The target is a DUF5648 domain-containing protein from Bdelloidea: MWEYLGWKFGNEFKNRVHFLFVQMIMLYLGRLIPLYRYTRGYYDHLYTTNGQEIGTTTQGAIGRYGYKYQGVVGQIYDSAGPQPSFTLPFYRYLNILNGQHLYTSNWREIGTNRTGVVIKNWMYEENVGYLYPMSQPNTYPLYHYYHVNQSAHFYTTSIQEIGTTTPGAIGKVGYQYEGIAGYIL

The starting design is a 65-residue minibinder: MTIDEFMAQLEADPDVAPLELSVARQLRENNAHLPDAELIAIIATAVRNLGARRKVDERWDREGR

Modelled complex:
């Protein structure tokens, strides 16, 4: 009886451990890549995981479109290949009138996730990677700010860059806190 | 100038790329209730901005970047 029960528990336990291990690998499986940030003045920021899009990752260097490299905001999962469970795409939109960008994991906020489709002056370009909508171990909030008069969006993990996370409060450079866009590493 | 005349000029312009025409048509459709002058200004701005970006990309590609 013990040998039979041991065999039955042993096989079922091994299958459960194997399943949990595979799920843990899938949860942590995914290539983390840098989310680069560029600026054109105070009110135009570009975020990309493609280190060739602007053509430089040298501090203070200016690349394509006149964007100056500012550094890495954090790590985000590569769109090429598998992504961890519970991640969402971070969609990038271009304002076709002023050339500024908006980023969101909620494509329904704009109304499209099809490349080249325009809704209310926002053209969907691409997702820049995958991030978590909810806090996870070793993740940091990506804070979202908006400048009403410039129609500019800004994203940072550093509260000190703007100086507030109080809803409706205006921080440095005239940016108002909008909330957490997601969680990155 | 009417929106019809403006769009006809864009459609006939060899310097206007397919994406720029697609965006122009979408803006016209999405903003059909605006006065022609306002709609033309919006479309002209968008087409100019996208065209300028395309020309930068073409130069960047030619220089091997």
């Amino acid at each position: 009886m013990w040998e039979y029960l041991g065999w039955k528990f042993g096989n079922e336990f091994k299958n459960r451990v194997h399943f949990l291990f595979v799920q843990m690998i899938m949860l942590y499986l995914g290539r983390l890549i840098p989310l680069y940030r560029y600026t054109r003045g105070y009110y135009d920021h570009l975020y990309t995981t493609n280190g060739q899009e602007i053509g430089t990752t040298t501090q203070g260097a200016i690349g394509r479109y006149g964007y100056k490299y500012q550094g890495v905001v954090g790590q985000i999962y590569d769109s090429a290949g598998p992504q961890p469970s519970f991640t969402l795409p971070f969609y990038r939109y271009l304002n076709i009138l002023n050339g500024q960008h908006l980023y969101t994991s909620n494509w329904r906020e704009i109304g499209t996730n099809r490349t080249g489709v325009v809704i209310k002056n926002w053209m969907y370009e691409e997702n820049v990677g995958y991030l978590y909508p909810m806090s996870q171990p070793n993740t940091y909030p990506l804070y979202h700010y908006y400048h009403v008069n410039q129609s500019a969006h800004f994203y940072t993990t550093s509260i000190q860059e703007i100086g507030t996370t109080t809803p409706g409060a205006i921080g440095k450079v005239g940016y108002q806190y909008e909330g957490i866009a997601g969680y990155i590493l | 100038m009417t929106i019809d005349e403006f769009m006809a000029q864009l459609e006939a312009d060899p310097d206007v790329a397919p994406l720029e025409l697609s965006v122009a048509r979408q803006l016209r459709e999405n903003n059909a209730h605006l006065p022609d002058a306002e709609l033309i200004a919006i479309i002209a701005t968008a087409v100019r901005n996208l065209g300028a970006r395309r020309k930068v990309d073409e130069r960047w590609d030619r220089e091997g970047r």

The binder meets the site with two helices. Helix 2 lies against the target strand around G116 and V118. Helix 3 crosses the hydrophobic target loop bearing I96 and L97, then reaches a more polar patch made of R64, Y65 and E125. All structures and binding outcomes here are predictions, untested by experiment.

We begin with R53->F in helix 3, where the arginine rests on target Y65 and forms a salt bridge with E125. This mutant is predicted to bind more weakly than the starting sequence, which remains the working design. The phenylalanine keeps Y65 and adds target L94, but that packing apparently does not repay the lost charge pair.

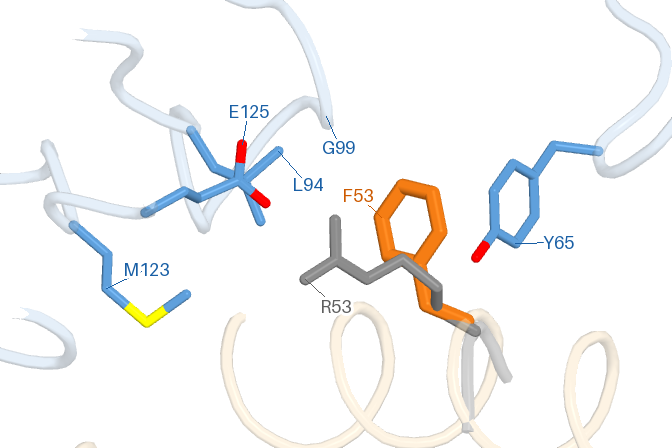
R53->F, with the old side chain gray, the new one orange, and target residues including Y65, L94 and E125 blue. Here and below, any dashes link polar atoms that lie close in one sampled model; the description keeps to bonds found in a majority of the models.

N49->L, one turn earlier, replaces an amide that hydrogen-bonds to the backbone of target I96 and L97. With this replacement, binding is expected to fall sharply. No reliable bound arrangement emerges, so there are no new contacts to read. Leucine's side chain cannot hydrogen-bond, and in this background the loop may be left without a polar anchor.

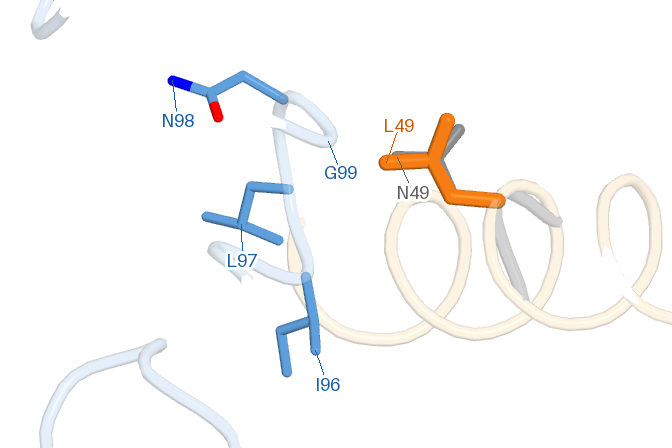
N49->L laid onto the earlier design's pose, beside target I96, L97, N98 and G99.

L19->F enlarges a helix 2 residue that only grazes target M123. In the model, it probably leaves affinity about where it was. The ring lies against target G116 and M123, but this seemingly peripheral contact brings no clear benefit, and the binder keeps L19.

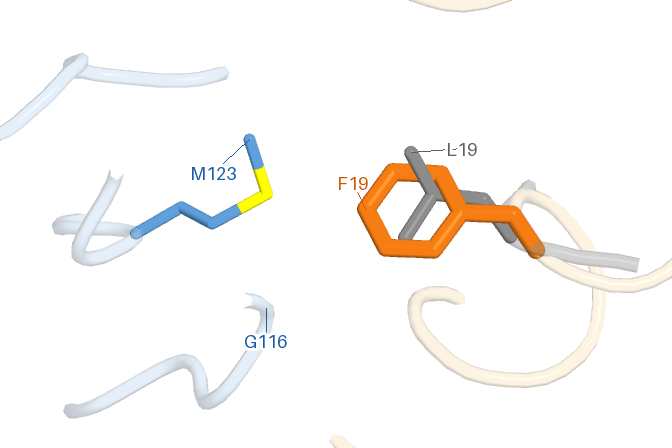
L19->F beside target G116 and M123.

A46->T changes the helix 3 alanine whose methyl group sits on target I96. This mutant is predicted to bind far more weakly than the working design, and the model cannot place it with confidence. The helix probably passes too close to I96 to accommodate a branched side chain.

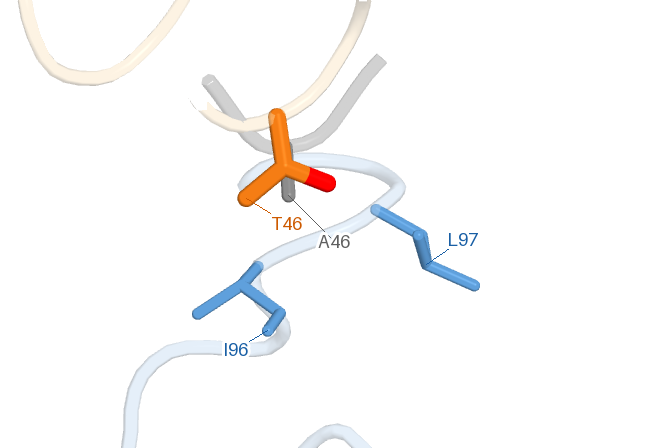
A46->T beside target I96 and L97.

N30->E/T45->R alters both helices. N30 in helix 2 hydrogen-bonds to the backbone of target V118, and T45 in helix 3 leans on target L97. Binding is expected to increase, and this mutant becomes the working design. E30 contacts target I119 and bonds to the K120 backbone, while R45 keeps the L97 packing and adds a bond to its backbone. The longer side chains may reach the target's main chain more comfortably, though neither can be credited alone.

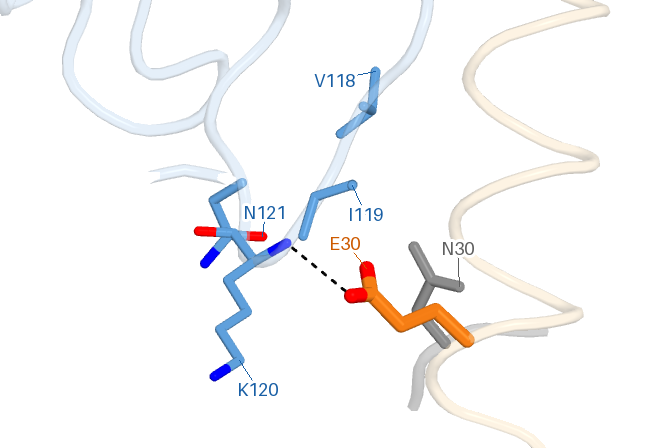
N30->E beside target V118, I119, K120 and N121.

A46->H/D61->S replaces the alanine on target I96 along with a helix 3 aspartate that has no lasting contact with the target. According to the model, the pair probably lowers affinity a great deal, and no trustworthy complex forms. Given the threonine result, crowding at position 46 is the natural suspect, although a contribution from S61 cannot be excluded.

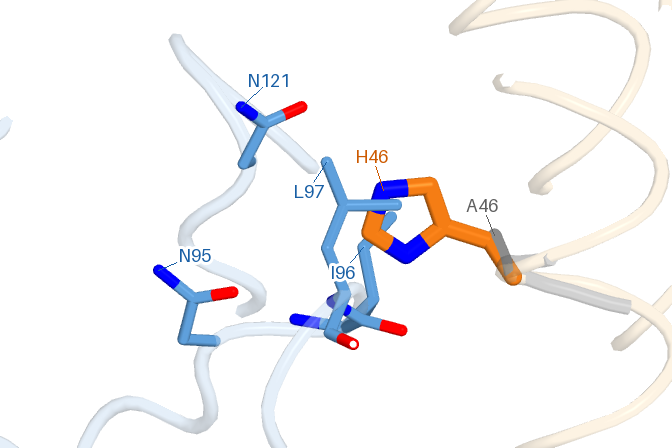
A46->H laid onto the earlier design's pose, beside target N95, I96, L97 and N121.

L27->V shortens a helix 2 leucine that also presses on target I96. This mutant is predicted to bind more strongly and takes over as the working design. The valine only brushes target I96 and V118, while elsewhere on the binder V23 gains contact with I96 and L50 loses it. Less bulk may let the helices settle more favorably around that isoleucine.

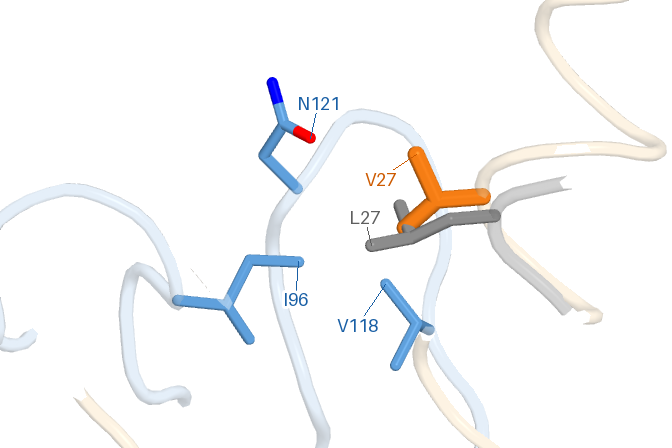
L27->V beside target I96, V118 and N121.

V27->A trims the same position further, removing the methyl groups that skim target I96 and V118. Binding is expected to decrease, so V27 stays. Alanine makes no persistent contact with the target. Taken with leucine, this suggests a size optimum, with valine filling the space without crowding it.

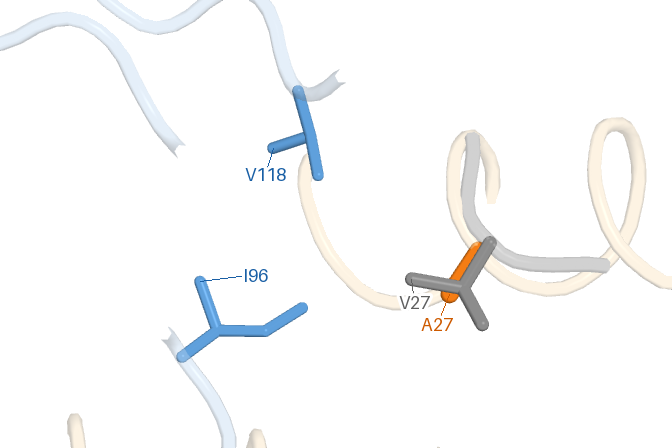
V27->A beside target I96 and V118.

A46->S adds just a hydroxyl to the alanine facing target I96. In the model, this probably lowers affinity. Serine still sits on I96, so the contacts alone do not explain the loss. A polar group is presumably costly against this tight, greasy surface, though less disruptive than a larger side chain.

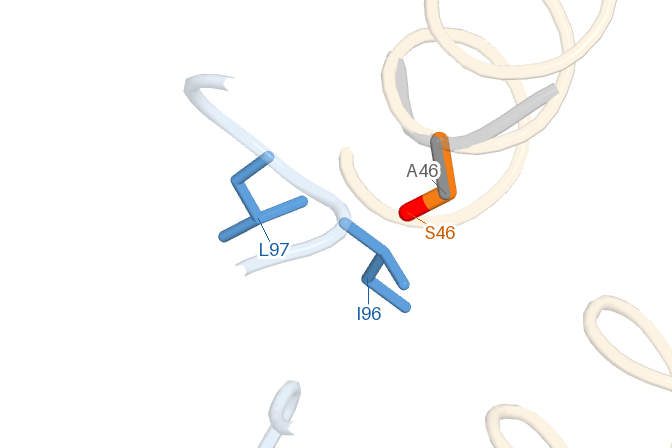
A46->S beside target I96 and L97.

E30->W/R45->Y introduces two aromatic residues. The glutamate lies against target I119 and K120 and bonds to the K120 backbone, and the arginine both touches target L97 and bonds to its backbone. This mutant is predicted to bind far more weakly than the working design, with no dependable placement on the target. The rigid rings may be unable to reproduce those backbone bonds, or may simply not fit, and either replacement could be responsible.

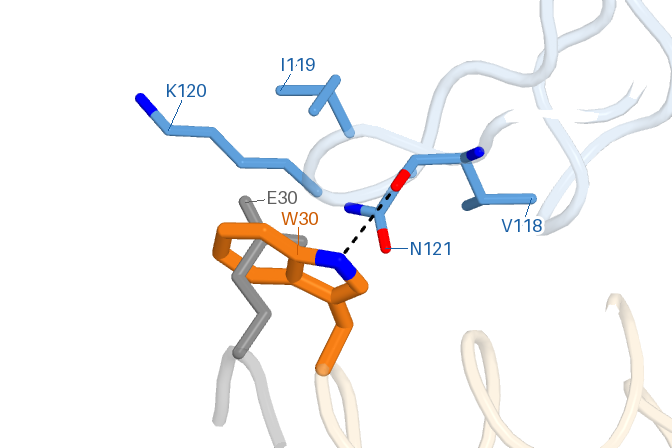
E30->W beside target V118, I119, K120 and N121.

E30->Q/V56->E neutralizes the glutamate at target I119 and K120 and puts a charge in place of the helix 3 valine on target Y65. Binding is expected to stay about level, and the working design is unchanged. Q30 bonds to the backbone of target V118 and K120, E56 still rests on Y65, and binder D61 gains a salt bridge with target R64. Hydrogen bonding may matter more than charge at position 30, although the two replacements could also be offsetting each other.

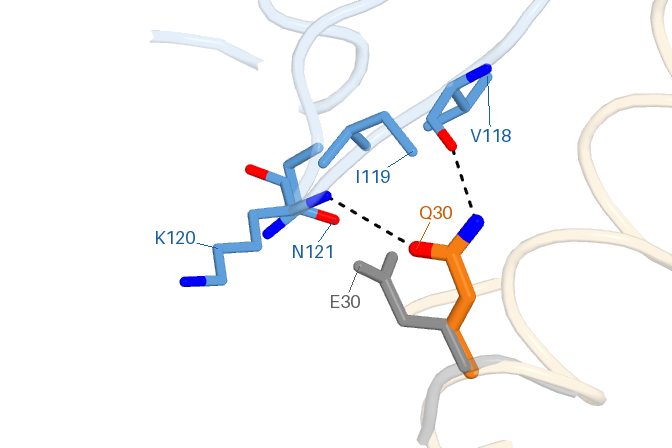
E30->Q beside target V118, I119, K120 and N121.

R45->K keeps the positive charge where arginine lies along target L97 and bonds to its backbone. By the model's estimate, this probably makes little difference to affinity, and R45 is retained. Lysine preserves the packing, but neither it nor binder N49 now bonds to the L97 backbone. Those bonds seem dispensable here, perhaps because N49 still holds the loop through the backbone of target I96.

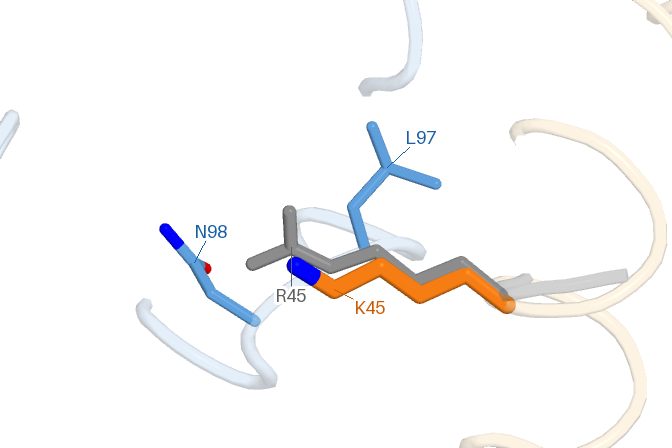
R45->K beside target L97 and N98.

Q26->S/I42->F shrinks one side chain and enlarges another. Q26 in helix 2 bonds to the backbone of target G116 and V118 and rests on V118, while I42 in helix 3 touches target L97. This mutant is predicted to bind more weakly than the working design. S26 keeps only the V118 bond, and F42 covers both target I96 and L97. Nearby, binder S22 picks up the G116 backbone and V27 settles on V118, but V23 leaves I96 and E30 loses its bond to target K120. A looser hold on the strand may outweigh the added aromatic packing, though the two effects are not separated.

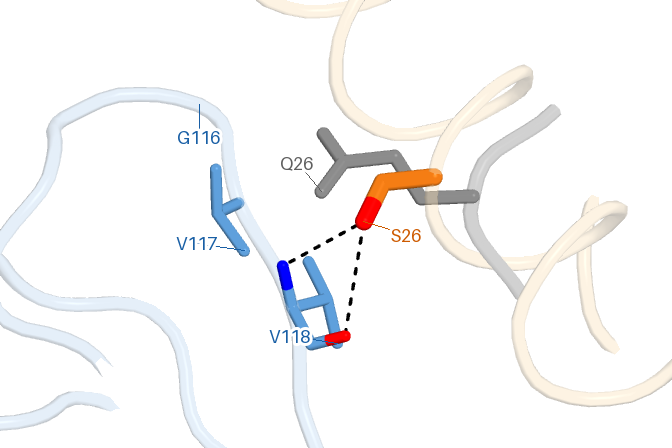
Q26->S beside target G116, V117 and V118.

N49->L now comes up in a binder carrying V27, E30 and R45, again replacing the amide bonded to the backbone of target I96 and L97. This time binding is expected to increase, and the mutant becomes the working design. Leucine spreads across target L97, N98 and G99, while binder V23 loses its contact with I96. Since the same replacement fared so badly in the starting design, its effect depends on the rest of the sequence. One plausible reading is that R45 now supplies a backbone bond to the loop, freeing position 49 for hydrophobic packing, but no mutant isolates that link.

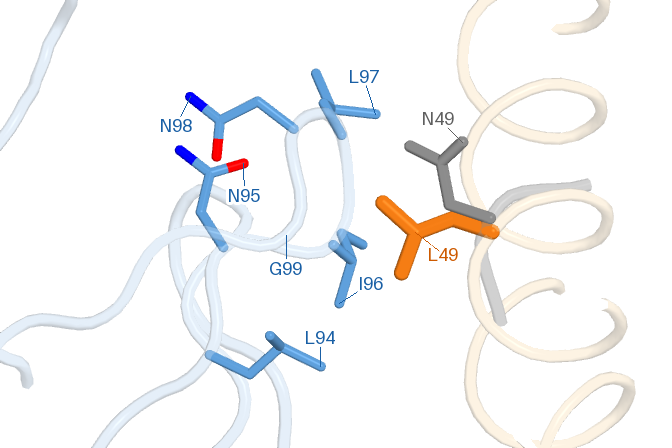
N49->L beside the target segment from L94 to G99.

R53->S cuts back the arginine that lies on target Y65 and pairs with E125. In the model, this probably lowers affinity severely, and no convincing bound structure is found. Serine is likely too short for either interaction. That would fit the smaller loss with phenylalanine, which gave up the salt bridge but still covered Y65.

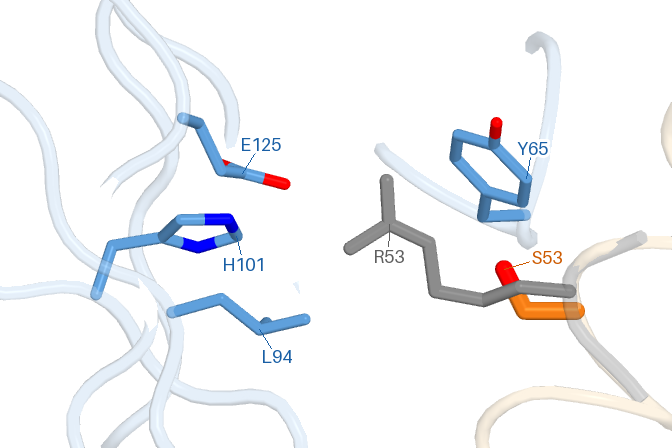
R53->S laid onto the earlier design's pose, beside target Y65, L94, H101 and E125.

V23->I/L49->N enlarges the helix 2 valine on target V118 and restores asparagine where leucine covers target L97, N98 and G99. This mutant is predicted to bind more weakly than the working design. I23 touches target V118 and M123, N49 bonds only to the I96 backbone, and binder L50 and W60 gain contacts with target I96 and I54, respectively. Losing the leucine's packing is the likeliest cause, given its earlier benefit, but the effect of I23 alone is unknown.

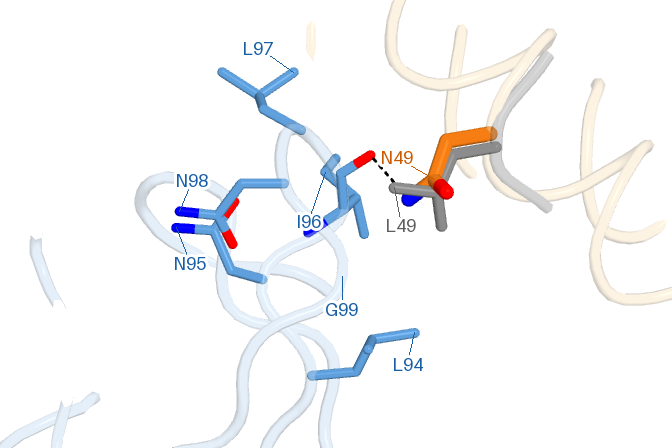
L49->N beside the target segment from L94 to G99.

The best design overall carries L27->V/N30->E/T45->R/N49->L. It has a confidently modelled interface and is predicted to bind far more strongly than the start.

Its sequence is: MTIDEFMAQLEADPDVAPLELSVARQVREENAHLPDAELIAIIARAVRLLGARRKVDERWDREGR

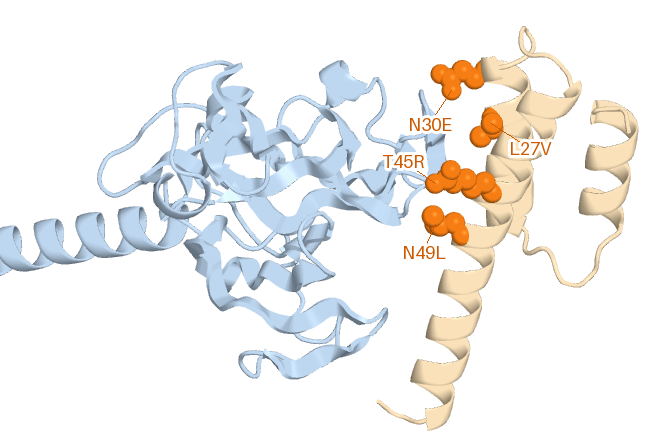
The whole final complex, with the target pale blue, the binder pale orange, and the side chains that differ from the start as orange spheres.

For this target, the predictions favor a close, largely hydrophobic fit around the I96 and L97 loop. On the binder, that means alanine at 46, a medium-sized valine at 27 and a long side chain such as arginine at 45, with I42 also resting on the loop. Leucine is favored at 49 once V27, E30 and R45 are in place, whereas the starting background prefers the hydrogen-bonding asparagine.

On either side of the loop, the predictions favor polar side chains with enough reach. Binder Q26 and a glutamate, or possibly glutamine, at 30 bond to the target backbone between G116 and K120, with V23 packed alongside. Arginine at 53 both covers target Y65 and pairs with E125. Binder V56, D57 and W60 complete the patch around target R64 and Y65, though none was varied alone. The changes to avoid are anything larger or more polar at 46, loss of the arginine at 53, alanine at 27, aromatic residues at 30 and 45 together, and serine at 26 combined with phenylalanine at 42.